# Fitting a minibinder to the loops of a pyrophosphokinase

The surface covered by this binder consisted of two loops and the beginning of a helix on 2-amino-4-hydroxy-6-hydroxymethyldihydropteridine pyrophosphokinase from Maricaulaceae. It offered nonpolar prolines, leucines and alanines, a few acidic side chains, and exposed backbone.

Target sequence: MSIYIAFGSNQALGNIQPAGLLCEAARTLNASGVALRARSSLWRSPAWPDPQDPAYVNAVARVETAKAPAELLDCLHAIEAQLGRARAHRNAPRTLDLDIIDFDGLLSDGMPGPVLPHPRASQRAFVLLPLREIAPDWIHPATGQGIDRLVGALAPGDVAATKIIGPFGETR

Starting minibinder, 64 residues: SLLEDIELAREVARKILKEEGYESFYMERKRRRNKKGDITFLVYFYKDGKLIPREVNIKDYFKQ

Computed backbone of the complex, before any changes:
Amino acid sequence: MSIYIAFGSNQALGNIQPAGLLCEAARTLNASGVALRARSSLWRSPAWPDPQDPAYVNAVARVETAKAPAELLDCLHAIEAQLGRARAHRNAPRTLDLDIIDFDGLLSDGMPGPVLPHPRASQRAFVLLPLREIAPDWIHPATGQGIDRLVGALAPGDVAATKIIGPFGETR
Amino acid sequence: SLLEDIELAREVARKILKEEGYESFYMERKRRRNKKGDITFLVYFYKDGKLIPREVNIKDYFKQ
């Protein structure tokens, strides 16, 4: 039974830099009944699709919660709005992205409800590398592939460009 | 195949969702068999903050 959430930011919110936003998001999640049980390091990755945009800070956490998948998604959206200035609707860079990677290995096509597992996580070094750090035995719920195989299928340049930059706040 | 069986179970679950007024459903990937040997999947139906587990039999797809 494991729930994994991806964190990402490449924009400051006032004086709060992207790493601080991830830490604030983690703190807000804990306060909302979504307990972080493990955290990856903070990782830095190039922006996509335009690498000239500011680089991202990324992390993954394993969480525990009594929330159903739809309720967890609503919680993540509320935190994004709280920390991301809810008015950024014009293709402005997002200050904070929170995604459900995997919710207890459950499948959903999102009609209705959240899509499970995340439809693009297995194609993203900035998700798979921090996920592997805390879940080296992770199995993709839809394909049954182990995480080392998934990382091996990524573009080598994407993997090489995604690097640990420091601890993700205080654990425990 | 497993993917075909998942899609059949998904369609059965979608019908149950509509008929019984559930808000969403989430299913396990693991293929199961009941005592008769039918292929089933464990599906969690969501309503009013609760997940209700049910075994969904893919044969029910053909009972239209």

One target loop ran from Gly105 to Leu116. The binder's first strand lay against it, with Tyr26 resting among the target's Pro69, Leu106, Ser108, Pro114 and Leu116, while the binder's first helix presented Arg10 and Arg14 to target Asp109. The other target loop, Pro141 to Gly144, met binder Arg29. The target's helical patch, from Ala68 just before the helix to Asp74, faced the binder's third and fourth strands.

All structures and outcomes were computed rather than measured, with each substitution judged by how a predictive model scored the interface. Each was made on the best sequence so far, called the working design.

## 1. Gly49Tyr

Binder Gly49, in the loop between the third and fourth strands, only grazed target Glu71. With tyrosine there, predicted binding was far weaker, and the starting sequence remained the working design. The variant could not be placed reliably on the target. The large ring may have lacked room in these surroundings.

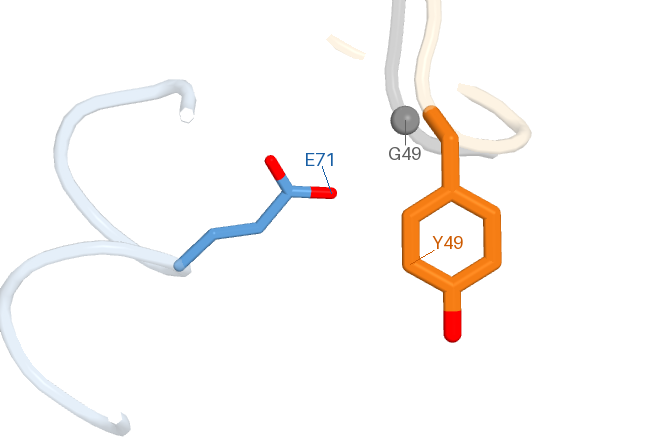
Gly49Tyr is overlaid on the earlier pose beside target Glu71, with the old residue gray, the new one orange and the target blue. The close-ups each come from a single predicted structure, whose polar contacts are dashed; a bond that most other predictions lack is treated as absent in the text.

## 2. Leu3Val

Leu3, early in the binder's first helix, made no lasting contact with the target. The modelled interaction got stronger with valine, and this became the working design. Val3 made no lasting contact either, so the contacts did not explain the gain.

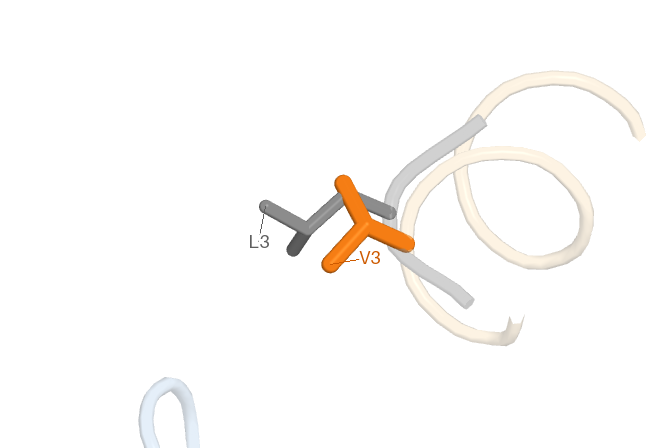
Leu3Val is shown with no target residue near enough to draw.

## 3. Ser24Thr

Ser24, on the binder's first strand, rested against target Pro112. The threonine design was inferior by the score and was set aside. Thr24 only brushed the target's Met111 and Pro112. Elsewhere, binder Tyr26 and Tyr46 gained contacts with target Ala70 but lost their packing against Pro114 and Glu71, respectively, and binder Arg10 no longer lay against target Asp109. The added methyl group may have nudged the binder out of its seat.

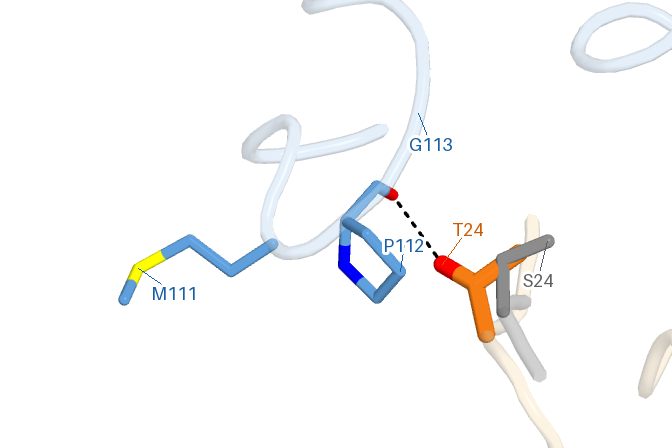
Ser24Thr appears with target Met111, Pro112 and Gly113.

## 4. Arg29Tyr

From a binder loop, Arg29 lay against target Leu107 and hydrogen-bonded to the backbone of target Ala142. Tyrosine made a much poorer predicted binder, so arginine stayed. No dependable binding arrangement emerged. A rigid ring probably could not replace a flexible side chain that combines a nonpolar stem with several hydrogen-bond donors.

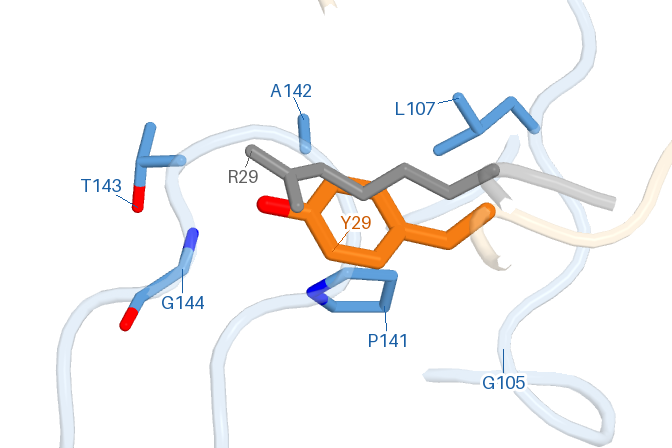
Arg29Tyr is shown with target Gly105, Leu107 and Pro141 to Gly144.

## 5. Arg10Gly

Arg10, in the binder's first helix, packed against target Asp109 and formed a salt bridge with it. The modelled interaction got far weaker with glycine, which was not kept. The binder's position became uncertain. Loss of the charge pair was a likely cause, and glycine's flexibility may also have loosened the helix.

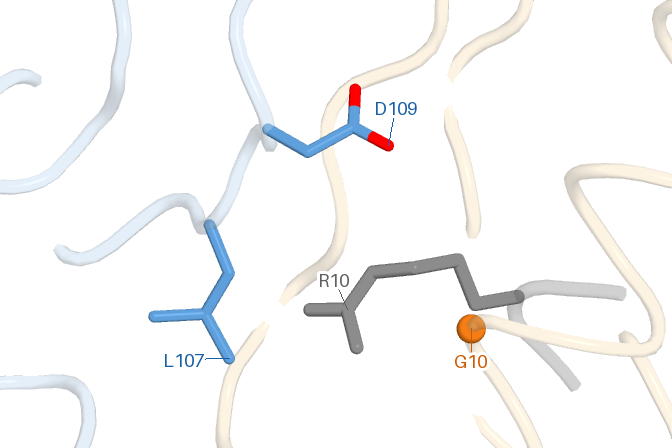
Arg10Gly appears beside target Leu107 and Asp109.

## 6. Glu23Trp

Glu23, on the binder's first strand, made only glancing contact with target Pro112. The tryptophan design was far inferior by the score and was dropped. It had no reliable placement, and the faint original contact did not account for so large an effect.

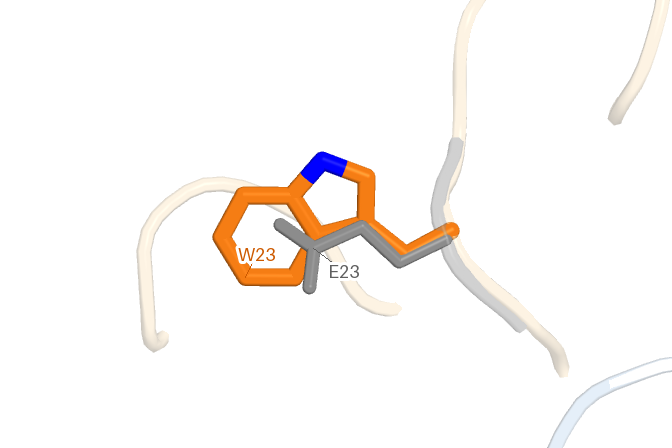
Glu23Trp is overlaid on the earlier pose, with no target residue close enough to draw.

## 7. Leu17Phe

Leu17, in the binder's first helix, made a nonpolar contact with target Pro112. Predicted binding was much weaker with phenylalanine, and leucine was retained. The model found no convincing complex. Both side chains are hydrophobic, which suggested that size or shape mattered beside this proline.

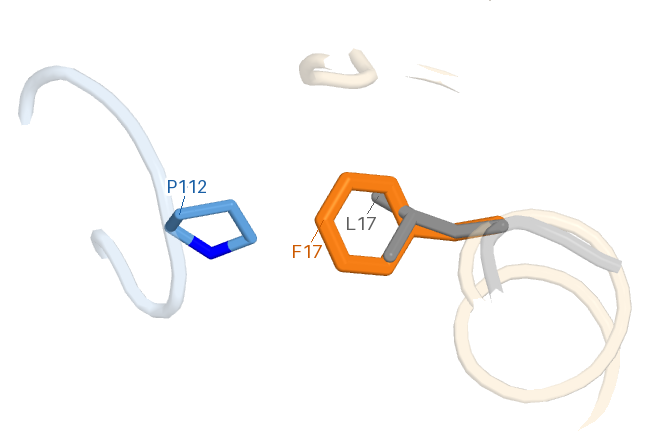
Leu17Phe is superimposed on the earlier pose near target Pro112.

## 8. Leu51Phe

On the binder's fourth strand, Leu51 touched target Ala68. The substitution gave a far poorer predicted binder and was discarded. With the binder's placement unresolved, no new contacts could be trusted. The broad, flat ring may have fitted less easily than leucine at the start of the target helix.

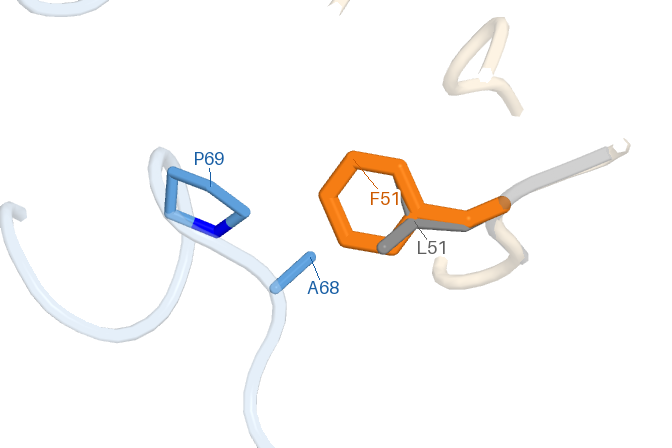
Leu51Phe is overlaid on the earlier pose with target Ala68 and Pro69.

## 9. Tyr46Glu

Tyr46, on the binder's third strand, lay against target Ala68 and Glu71 and hydrogen-bonded to the latter. Predicted binding was essentially unchanged with glutamate, and the working design kept tyrosine. Glu46 held only the Ala68 contact. Binder Leu51 gained target Pro69, while binder Ser24 lost target Pro112. The tyrosine's hydrogen bond apparently contributed little, or its loss was offset.

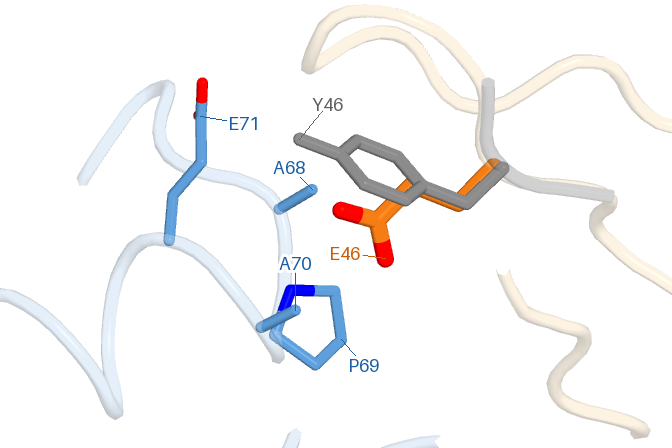
Tyr46Glu is shown with target Ala68, Pro69, Ala70 and Glu71.

## 10. Leu17Lys

Binder Leu17, the helical residue resting on target Pro112, was next changed to lysine. The modelled interaction got much weaker, so leucine stayed. Lys17 formed a hydrogen bond to the backbone of target Met111 in place of the proline contact. Packing was also lost between binder Arg10 and target Asp109, and between binder Tyr26 and target Pro114. Taken with the phenylalanine result, this suggested a preference for a medium-sized aliphatic side chain.

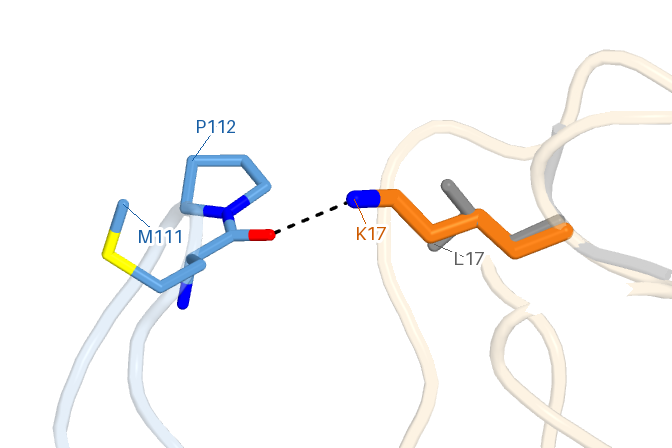
Leu17Lys appears with target Met111 and Pro112.

## 11. Met27Lys

Met27, on the binder's first strand, shared a backbone-to-backbone hydrogen bond with target Leu107. By the score, the lysine design was far inferior, and it was not carried forward. It could not be positioned with confidence. Lysine has the same backbone groups as methionine, so the penalty probably came from introducing a charge or losing nonpolar packing.

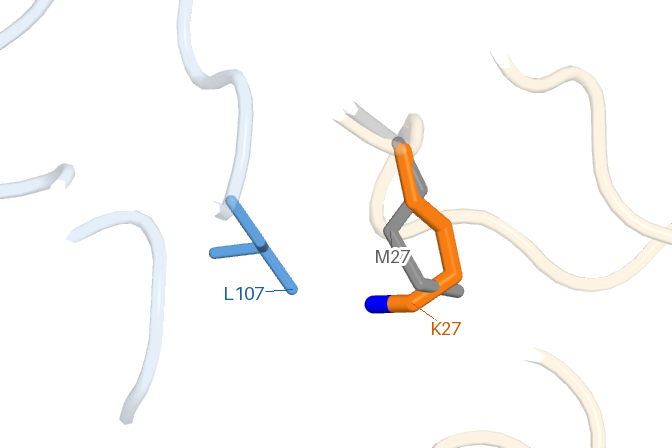
Met27Lys is superimposed on the earlier pose beside target Leu107.

## 12. Glu23Gln

Binder Glu23, which skimmed target Pro112, was replaced by its neutral amide counterpart. Predicted binding was weaker, and glutamate remained. Gln23 touched the proline just as lightly, leaving no explanation in the contacts. Both glutamine and tryptophan removed a negative charge, which may have mattered within the binder itself.

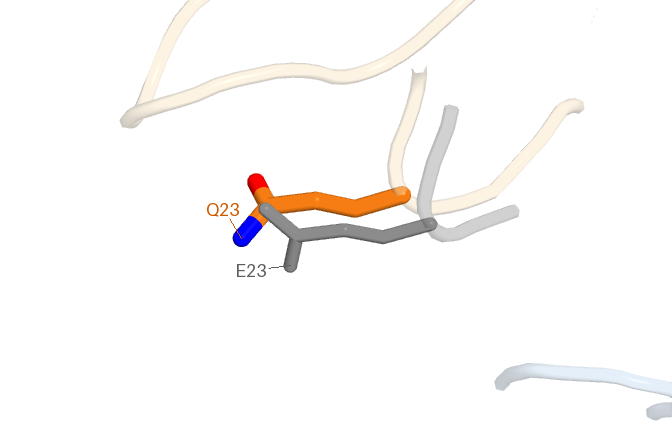
Glu23Gln is shown without target residues, none being close enough.

## 13. Ser24Tyr

Binder Ser24, the small strand residue against target Pro112, was changed to tyrosine. The result was a poorer predicted binder, which was set aside. Tyr24 kept the proline contact and also reached target Ala70 and Gly113, so touching more surface brought no benefit here. As with threonine, the position seemed to suit a smaller side chain.

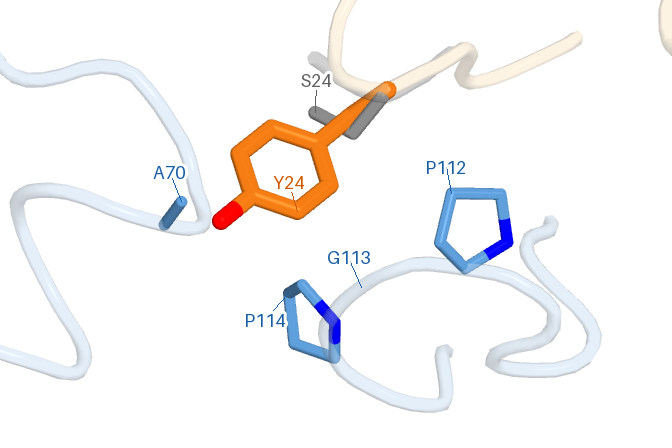
Ser24Tyr appears among target Ala70, Pro112, Gly113 and Pro114.

## 14. Tyr46Asp

Binder Tyr46, packed against target Ala68 and Glu71 and hydrogen-bonded to Glu71, was replaced by aspartate. Predicted binding was stronger, and Tyr46Asp joined Leu3Val in the working design. Asp46 only grazed target Ala68 and Ala70, so no new direct interaction explained the gain. Because glutamate had made little difference, aspartate's shortness was a likelier reason than charge alone.

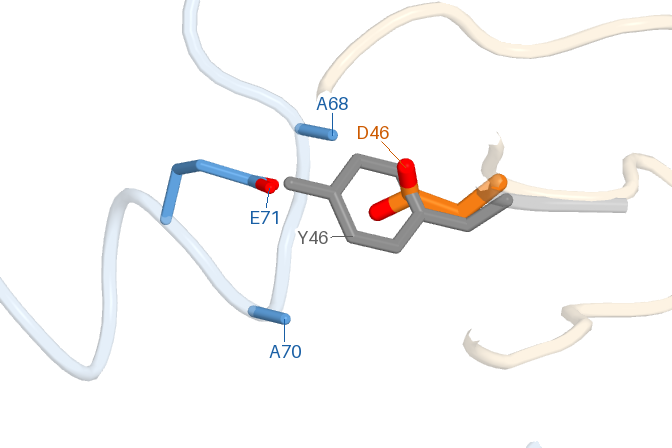
Tyr46Asp is shown with target Ala68, Ala70 and Glu71.

## 15. Gly49Tyr

In the working design, the binder's loop residue Gly49 lightly touched target Ala68 and Glu71. With tyrosine, the design was superior by the score, and the substitution was kept. Tyr49 lay against target Ala70 and Glu71 and hydrogen-bonded to target Asp74, its ring covering the helix and its hydroxyl suiting an acidic partner. Binder Ser24 and Arg29 lost their packing against target Pro112 and Ala142, respectively.

The same substitution had greatly weakened predicted binding in the starting sequence. Removing the nearby Tyr46 ring plausibly made room for it, although the two backgrounds also differed by Leu3Val and the effects were not separated.

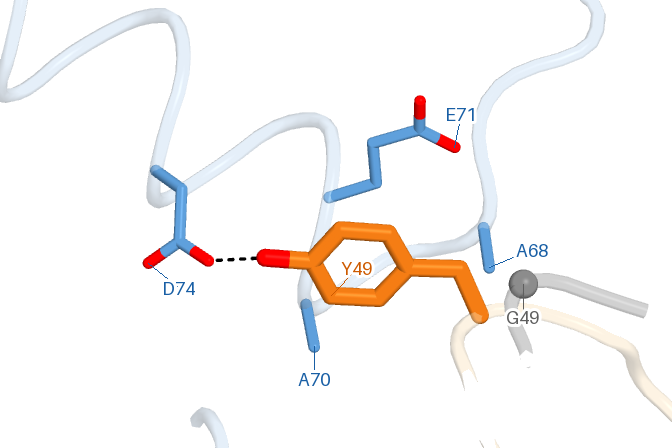
Gly49Tyr appears with target Ala68, Ala70, Glu71 and Asp74.

## 16. Arg10Ala

Binder Arg10 still lay against target Asp109 in a salt bridge. The modelled interaction got weaker with alanine, so arginine was retained. Ala10 had no persistent target contact. Binder Arg14 also lost its hydrogen bond to the backbone of target Met111, and binder Arg29 its contact with target Leu107. Alanine favors helices, so this result pointed more directly than glycine had to the value of the arginine side chain.

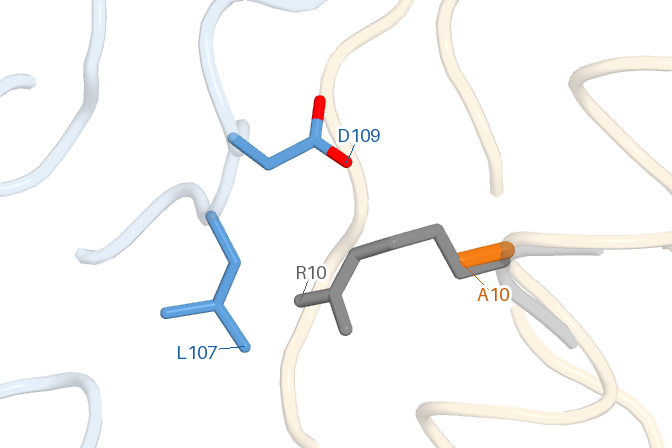
Arg10Ala is shown beside target Leu107 and Asp109.

## 17. Met27Asp

Binder Met27, joined through its strand backbone to that of target Leu107, was changed to aspartate. This design was a far poorer predicted binder and was dropped. The backbone hydrogen bond survived, but binder Arg10 lost both its packing and its salt bridge with target Asp109. Binder Arg29 gained packing against target Ala142 while losing its hydrogen bond to the backbone of Pro141. Since charges of both signs fared badly at position 27, methionine may have helped hold the binder's helix and strand together.

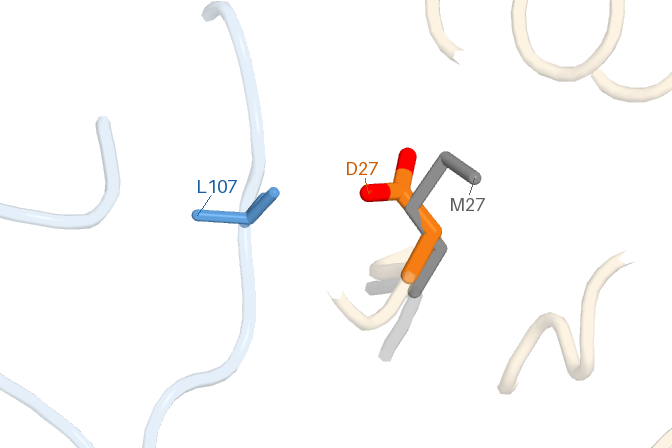
Met27Asp appears next to target Leu107.

## The resulting design and what the target favored

The best design combined Leu3Val/Tyr46Asp/Gly49Tyr. Its predicted binding was far stronger than that of the starting sequence, and its interface was modelled with confidence.

Final sequence: SLVEDIELAREVARKILKEEGYESFYMERKRRRNKKGDITFLVYFDKDYKLIPREVNIKDYFKQ

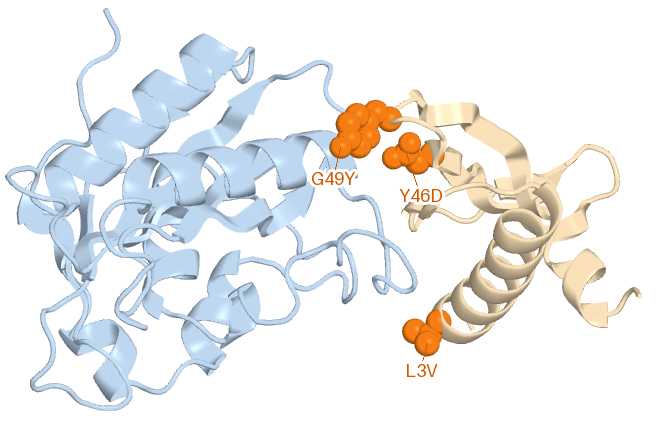
The whole final complex shows the target in pale blue and the binder in pale orange, with the Val3, Asp46 and Tyr49 side chains as orange spheres.

Along the target's loops, the predictions favored a binder with arginine at 10 to pair with target Asp109, leucine at 17 against target Pro112, and arginine at 29 to bond with the backbone of target Pro141 and Ala142. They also favored uncharged methionine at 27, where the two backbones met. Binder Ile6, Tyr26 and Tyr44 covered largely nonpolar target surface, and binder Arg14 formed another salt bridge to target Asp109, but these positions were never varied.

At the target helix, the predictions favored binder Leu51 against target Ala68 and Pro69, a short aspartate at 46, and a tyrosine at 49 reaching target Asp74. That tyrosine helped only in the binder already carrying Asp46 and Val3.

The changes to avoid, according to the predictions, were aromatic rings at binder positions 17, 29 and 51, lysine at 17, either charge at 27, larger side chains at 24, and the loss of Arg10 or Glu23.